Fitting a nanobody to ribosomal protein uS15

The surface this nanobody covers is mostly helical, with nonpolar side chains set among glutamines, histidines and charged groups. It belongs to the small ribosomal subunit protein uS15 of Mycoplasma genitalium. All structures and binding changes described here come from computer predictions rather than laboratory measurements.

Target sequence: MKIDKEQIIKAHQLHKNDVGSVQVQISILTDQIKKLTDHLLANKKDFISKRGLYTKVSKRKRLLKYLKERNIETYRDLIKNLNLRG

Starting nanobody: EVQLVESGGGLVQPGGSLRLSCAASGFTLSSYAMSWVRQAPGKGLEWIGVIVASGYTVYNPSLKSLVTISRDNSKNTLYLQMNSLRAEDTATYYCARLNTLPFAPVTLEPDIWGQGTTVTVSS

This is the structural model for those sequences.
């Protein structure tokens, strides 16, 4: 199978203002935040990972704000399904 | 060795249904975000949807009513259910793993691909 980098990028890019891509990113970040939080509970002196966690939380917050402004129904559904507090 | 193997493709009549399987080996499927992608003959790749580690699914809006992504963690297998198939759904279907390790930047670019399974929708 021959798949080049440009085809991969194109397949995972939706149209401009891509709500689906934002939903996926928020969902992945939520998984990563949970795993990083668990890691830091066991490794409280890992300050590099702690900074990484804060960066991911900030990014998720920005993406949630964008999604809320662009598609409130999708935002509400995502918050409910990911068990987030808005 | 990390592998994804798709199966379940074949010839199906318009209006029919088909379930594709993606068997994962060498890693725990439920620890990663997994994606389905297709490529129609002579066309580029088209994203179908993603299931994330928590089990939440996100679909391409143009396909949302026609497809369902699921998984069976006990069999380490990802599924794609397709309904009301049309000739335009003729394609090679791939499953793919997204690198969603906790320390990595978030990305939508797959790091592991299957070999694909071919679905032909024809009278």
């Amino acid at each position: 199978m021959k798949i080049d980098k440009e085809q991969i990028i194109k397949a995972h890019q939706l149209h401009k203002n891509d709500v689906g891509s934002v939903q996926v990113q928020i969902s992945i970040l939520t998984d990563q935040i949970k795993k990083l939080t668990d890691h830091l509970l066991a490794n409280k002196k890992d300050f590099i990972s702690k900074r990484g966690l804060y960066t991911k939380v900030s990014k998720r917050k920005r993406l949630l704000k964008y999604l809320k402004e662009r598609n409130i129904e999708t935002y509400r559904d995502l918050i409910k399904n990911l068990n987030l507090r808005g | 060795e990390v592998q994804l193997v798709e199966s379940g493709g074949g010839l199906v009549q318009p209006g029919g249904s088909l379930r594709l399987s993606c068997a994962a080996s060498g890693f725990t499927l439920s620890s990663y975000a997994m994606s389905w992608v297709r490529q129609a003959p002579g066309k580029g790749l088209e994203w179908i949807g993603v299931i994330v580690a928590s089990g939440y699914t996100v679909y391409n809006p143009s396909l949302k009513s026609l497809v369902t992504i699921s998984r069976d963690n006990s069999k380490n297998t990802l599924y794609l259910q397709m309904n009301s198939l049309r000739a335009e759904d003729t394609a090679t279907y791939y499953c793919a793993r997204l690198n969603t390790l906790p320390f990595a930047p978030v990305t939508l670019e797959p790091d592991i691909w299957g070999q694909g399974t071919t679905v032909t929708v024809s009278s």

Residues are numbered sequentially along each chain, not by an antibody scheme. At the start, the binder's third binding loop, CDR3, reaches from target I8 to K59, CDR2 lies against target Q23 to D31 and the region around L82, and the framework covers the target's N-terminal end. Each trial edits the working design, the best binder predicted so far, and is compared with it.

In trial 1, with V106D and P110A, the modelled complex seems more loosely bound, and the edits are dropped. Binder V106 sits among target Q25, I28, L29 and K59, while P110 rests on target I8 and H12. The variant cannot be placed reliably, so its contacts are unknown. Burying a charge beside nonpolar side chains may be costly, but so may losing the proline ring.

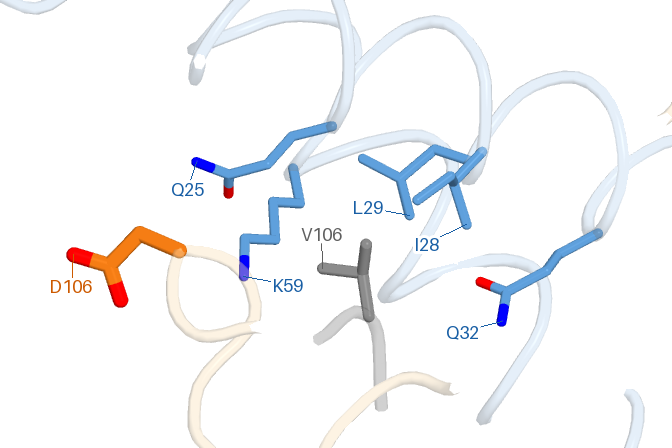
V106D overlaid on the earlier pose near target Q25, I28, L29 and K59, with the old side chain gray, the new one orange and target residues blue. These views use one predicted model apiece and draw its polar contacts as dashes; a bond that most other predictions lack is treated as absent in the text.

Introduce Y56I, V106Y and P110A in trial 2, and the result is a decline in predicted binding. I56 keeps contact with target L82 but lacks tyrosine's hydrogen bond to target Q23. Y106 only grazes target Q25, and A110 hardly reaches target I8 and H12. The binder shifts, perhaps because an aromatic ring is too large for the valine's site. The starting sequence remains the working design.

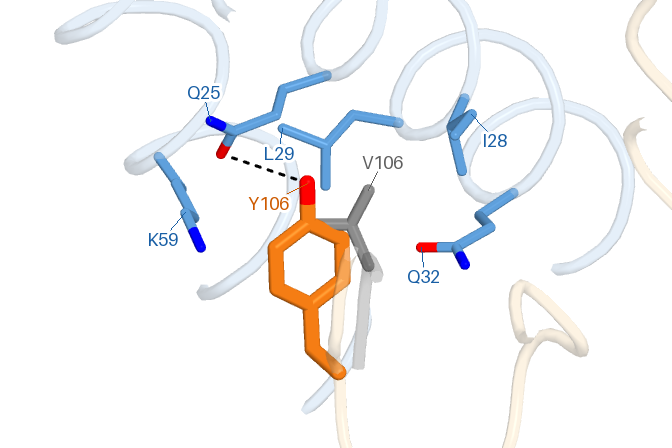
V106Y beside target Q25, I28, L29, Q32 and K59.

In trial 3, the predicted affinity of the L101S, F103G and T107S variant stays about level with the working design. Glycine gives up the phenylalanine's contacts with target L36, H39 and S49, which suggests that the ring is dispensable here. Position 101 bonds to target Q32 through its backbone, as serine still can, and either residue at 107 only brushes target I28. The edits are not kept.

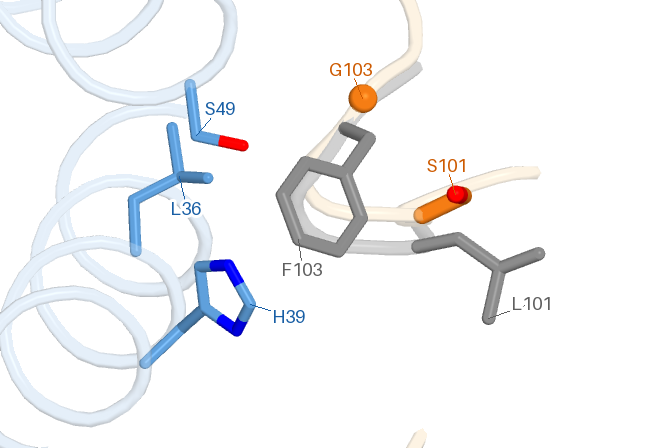
F103G and L101S with target L36, H39 and S49.

With T57I and L108I in trial 4, the modelled complex seems more tightly bound, and both edits are kept. Neither residue at 57 makes a steady target contact. I108 still lies against target H12 and V24, though no longer S21. Elsewhere, the backbone of binder S54 gains a hydrogen bond to target D31, while binder Y56 loses its bond to target Q23. These exchanges do not clearly explain the gain.

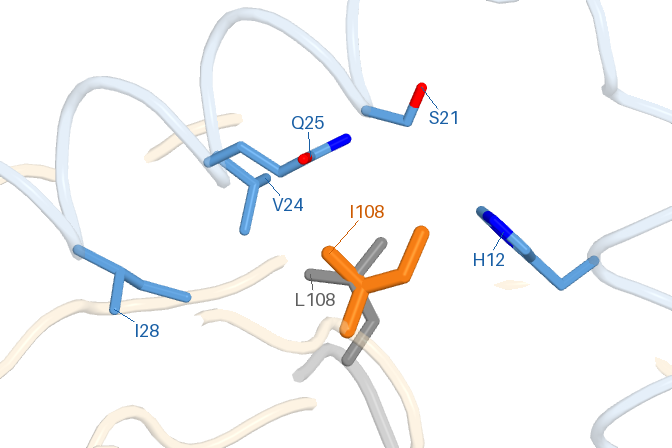
L108I among target H12, S21, V24, Q25 and I28.

Trial 5 introduces V52I, T100D and A104V, and what follows is an improvement in predicted binding. The larger I52 reaches beyond target S27 to T30 and D31. D100 trades threonine's contacts with target I28 and Q32 for a salt bridge to target K35, although it also approaches the like charge of target D31. V104 retains the backbone hydrogen bonds to target Q32 and K56. The added packing and ion pair plausibly outweigh the repulsion, but the binder also moves, and no single edit can be credited. All three carry forward.

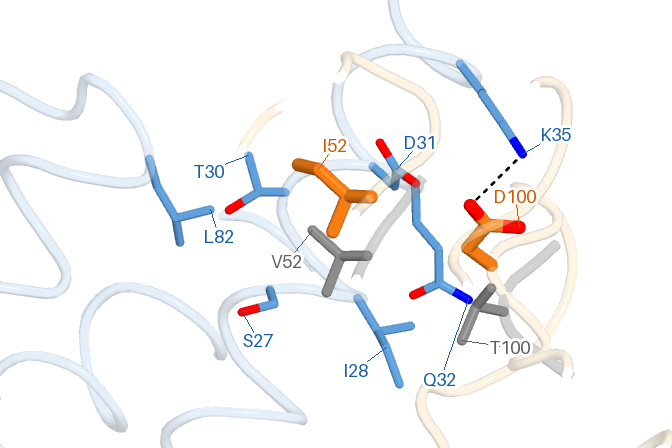
V52I and T100D with target S27, T30, D31, K35 and L82.

In trial 6, the computed affinity of the A53S, Y56G and P105E variant probably rises above that of the working design. S53 keeps its backbone hydrogen bond to target D31 and adds one from its hydroxyl. Where proline only skimmed target Q32 and K56, E105 forms a salt bridge with target K59. G56 surrenders most of tyrosine's contact with target N81, L82 and N83, but framework W47 gains contact with target H12 and a bond between its backbone and that of target A11. The new interactions appear to repay the loss of the ring, and all three edits join the working design.

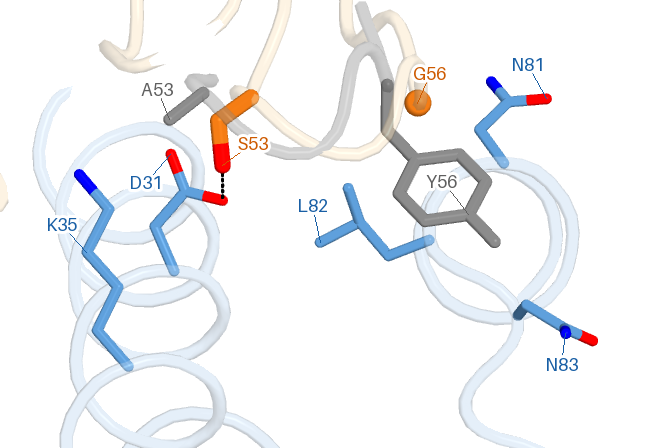
Y56G and A53S with target D31, K35, N81, L82 and N83.

With V104D and P110E in trial 7, the modelled complex seems far more loosely bound. Before the edits, the V104 backbone bonds to target Q32 and K56, and P110 rests on target I8. Afterward, no dependable pose emerges. A carboxylate may suit the isoleucine's surface poorly, or the pair of edits may reshape CDR3. Neither is kept.

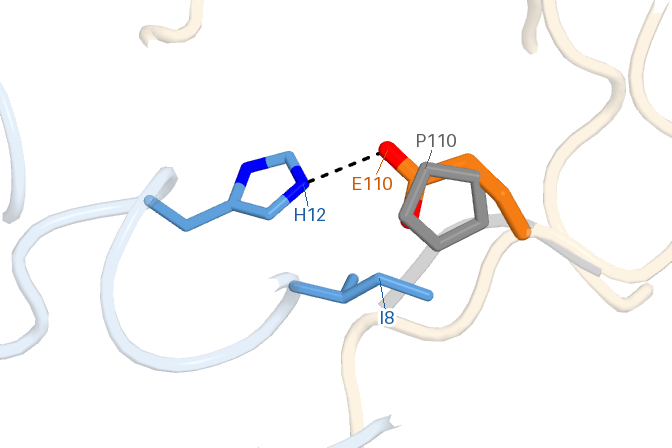
P110E beside target I8 and H12.

Restore the original residues with I52V, I57T and D100T in trial 8, and predicted binding declines. V52 still touches target S27 and L82 but falls short of T30 and D31. T100 hydrogen-bonds to target K35 in place of the salt bridge, while position 57 keeps a backbone bond to target N81 either way. Reduced packing and the missing charge are likely causes, and the working design stands.

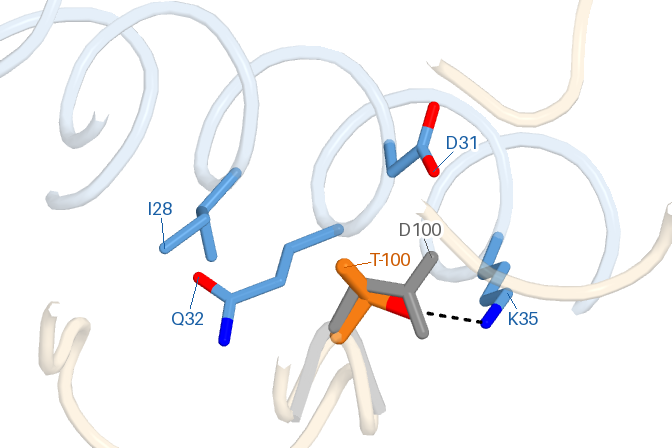
D100T with target I28, D31, Q32 and K35.

In trial 9, the predicted affinity of the D100Y and E105T variant sinks far below that of the working design. The edits remove the acids that pair with target K35 and K59, and the variant has no trustworthy placement. This fits a role for charge pairing, although tyrosine's bulk could also interfere. The variant is set aside.

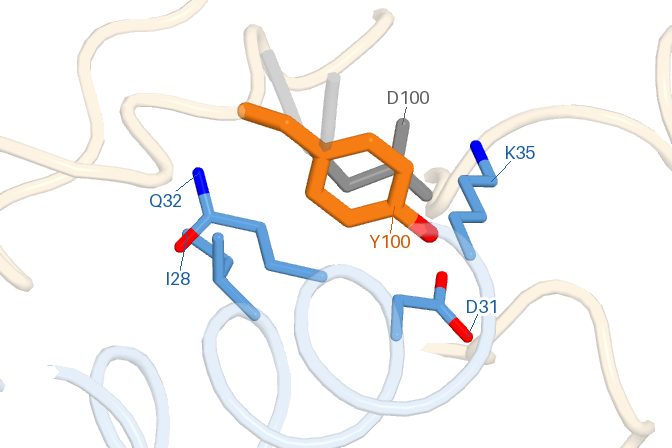
D100Y overlaid on the earlier pose near target I28, D31, Q32 and K35.

With D100G and I108L in trial 10, the computed complex looks much less tightly bound, and neither edit is retained. G100 cannot form the salt bridge to target K35. In the working design, I108 now nestles among target I8, H12, S21, V24 and Q25, whereas leucine leaves target I8 and H12 and touches H15. Binder W47 also loses its hold on target A11 and H12. Leucine has the same volume as isoleucine but branches farther from the backbone, so shape at 108 may matter alongside charge at 100.

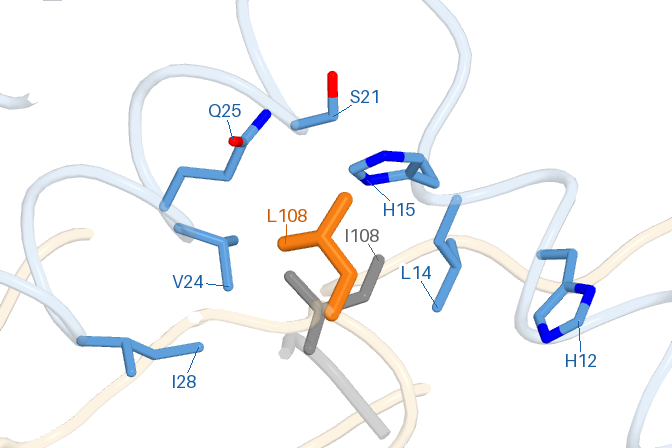
I108L among target H12, H15, S21, V24 and Q25.

Introduce D100N, V104N and I108K in trial 11, and the result is a steep decline in expected binding. None of the new residues holds a steady target contact. The salt bridge to target K35, the bonds from 104 to target Q32 and K56, and the packing around 108 all vanish. Lysine would bring a charge to the partly nonpolar patch around target I8 and V24, which may help dislodge the loop. The edits are discarded.

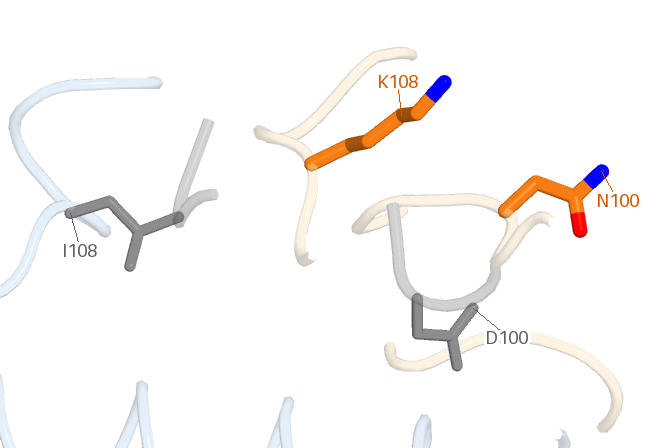
I108K and D100N, with the old binder overlaid on the new pose and no target residue near enough to draw.

In trial 12, the affinity of the I52V, V104G and I108L variant is predicted to fall far below that of the working design. V52 loses target T30, G104 keeps the backbone bond to target K56 but not Q32, and L108 loses target I8 and S21. Binder W47 again parts from target A11 and H12. No charge has changed, so poorer fit and a more flexible loop are reasonable suspects. The working design is unchanged.

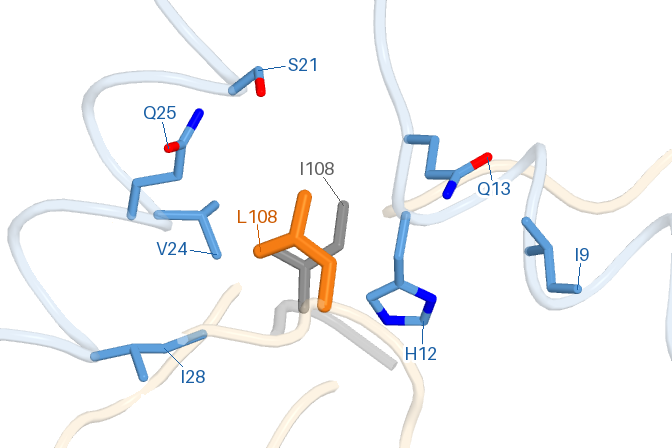
I108L with target I9, H12, S21, V24 and Q25.

With V104I, E105L and I108L in trial 13, the modelled complex seems much more loosely bound, and the edits are dropped. I104 preserves the backbone bonds to target Q32 and K56, but L105 cannot pair with target K59, and L108 loses target I8 and S21. The W47 bond to target A11 disappears, as in every return to leucine at 108. This suggests a link between loop packing and framework seating, though I108L is never tested alone.

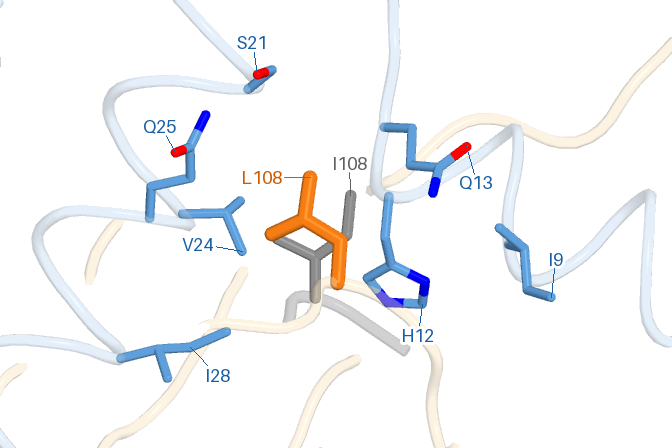
I108L beside target H12, Q13, S21, V24 and I28.

Trial 14 introduces N99S and E109I, and what follows is a large decline in predicted binding. N99 only brushes target I28 and Q32, while E109 lies against target K5 and I8. The variant's pose is too uncertain to read. Glutamate may complement the nearby lysine, or asparagine may support the loop, but the contacts leave the cause open. Neither edit carries forward.

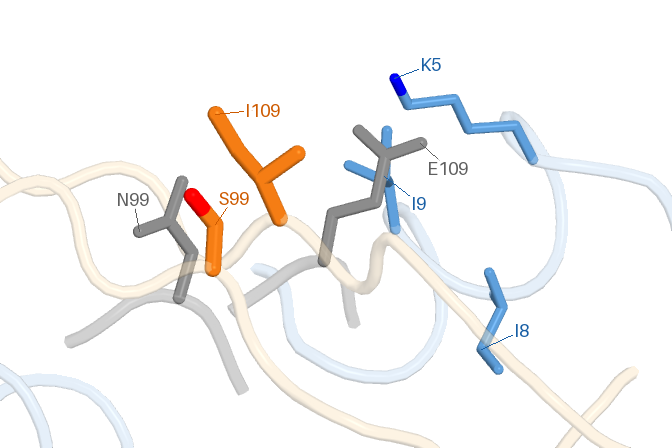
E109I and N99S with target K5, I8 and I9.

In trial 15, the computed affinity of the V50Q, I57Y and F103H variant probably sinks below that of the working design. Where valine scarcely met target S27, Q50 hydrogen-bonds to it and touches target V24, and Y57 extends the contact with target N81. However, H103 leaves target L36 and H39, and binder W47 loses its bond to target A11. Since removing the ring at 103 was tolerated in trial 3, disturbed seating may be the better explanation. The variant is not kept, despite its new hydrogen bonds.

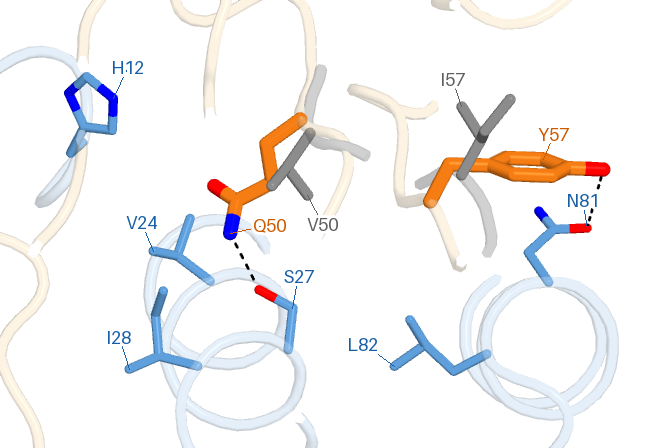
V50Q and I57Y with target V24, S27, N81 and L82.

With S54R, D100N and E105G in trial 16, the modelled complex seems far less tightly bound. S54 makes only glancing contact with target D31, whereas D100 and E105 pair with target K35 and K59. No reliable pose is found for the variant. Removing these acids while adding arginine plausibly spoils the charge match, and the edits are left out.

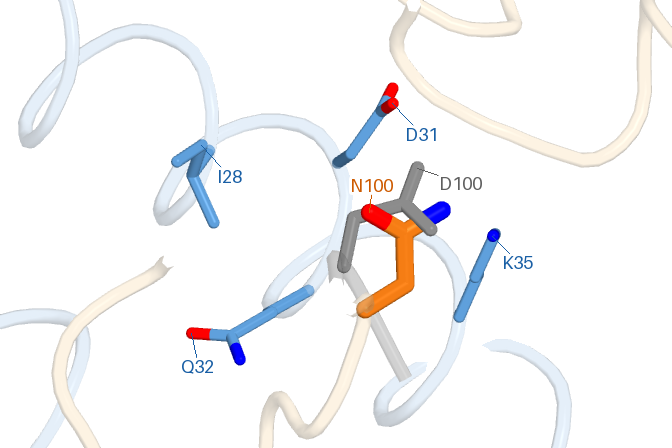
D100N overlaid on the earlier pose near target I28, D31, Q32 and K35.

The best design overall is the one from trial 6, carrying V52I, A53S, Y56G, T57I, T100D, A104V, P105E and L108I. It is predicted to bind far better than the start, with a confidently modelled interface.

Final nanobody: EVQLVESGGGLVQPGGSLRLSCAASGFTLSSYAMSWVRQAPGKGLEWIGVIISSGGIVYNPSLKSLVTISRDNSKNTLYLQMNSLRAEDTATYYCARLNDLPFVEVTIEPDIWGQGTTVTVSS

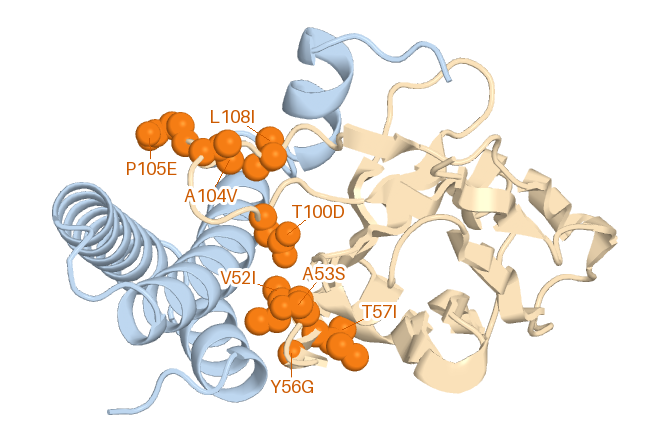
The whole final complex, with the target pale blue, the binder pale orange and side chains that differ from the start as orange spheres.

Because the edits came in groups, the preferences at single positions are inferences. For this target, the predictions favor a CDR3 that combines acids with compact nonpolar side chains: aspartate at 100 facing target K35, glutamate at 105 facing target K59, valine at 106 against target I28 and L29, isoleucine at 108 among target I8, H12 and V24, and proline at 110 on target I8. Binder positions 101 and 104 bond through their backbones, so loop shape probably matters there, and N99 and E109 are best left in place.

In CDR2, the predictions favor isoleucine at 52 across target S27, T30 and D31, and a small hydrogen-bond donor at 53 for target D31, with no need for a large side chain at 56. Framework L45, W47 and W113 supply large nonpolar surfaces for the target's N-terminal region. The predictions disfavor combinations that remove the acids at 100 or 105, put charge at 106, 108 or 110, enlarge 106, or pull binder W47 away from target A11 and H12.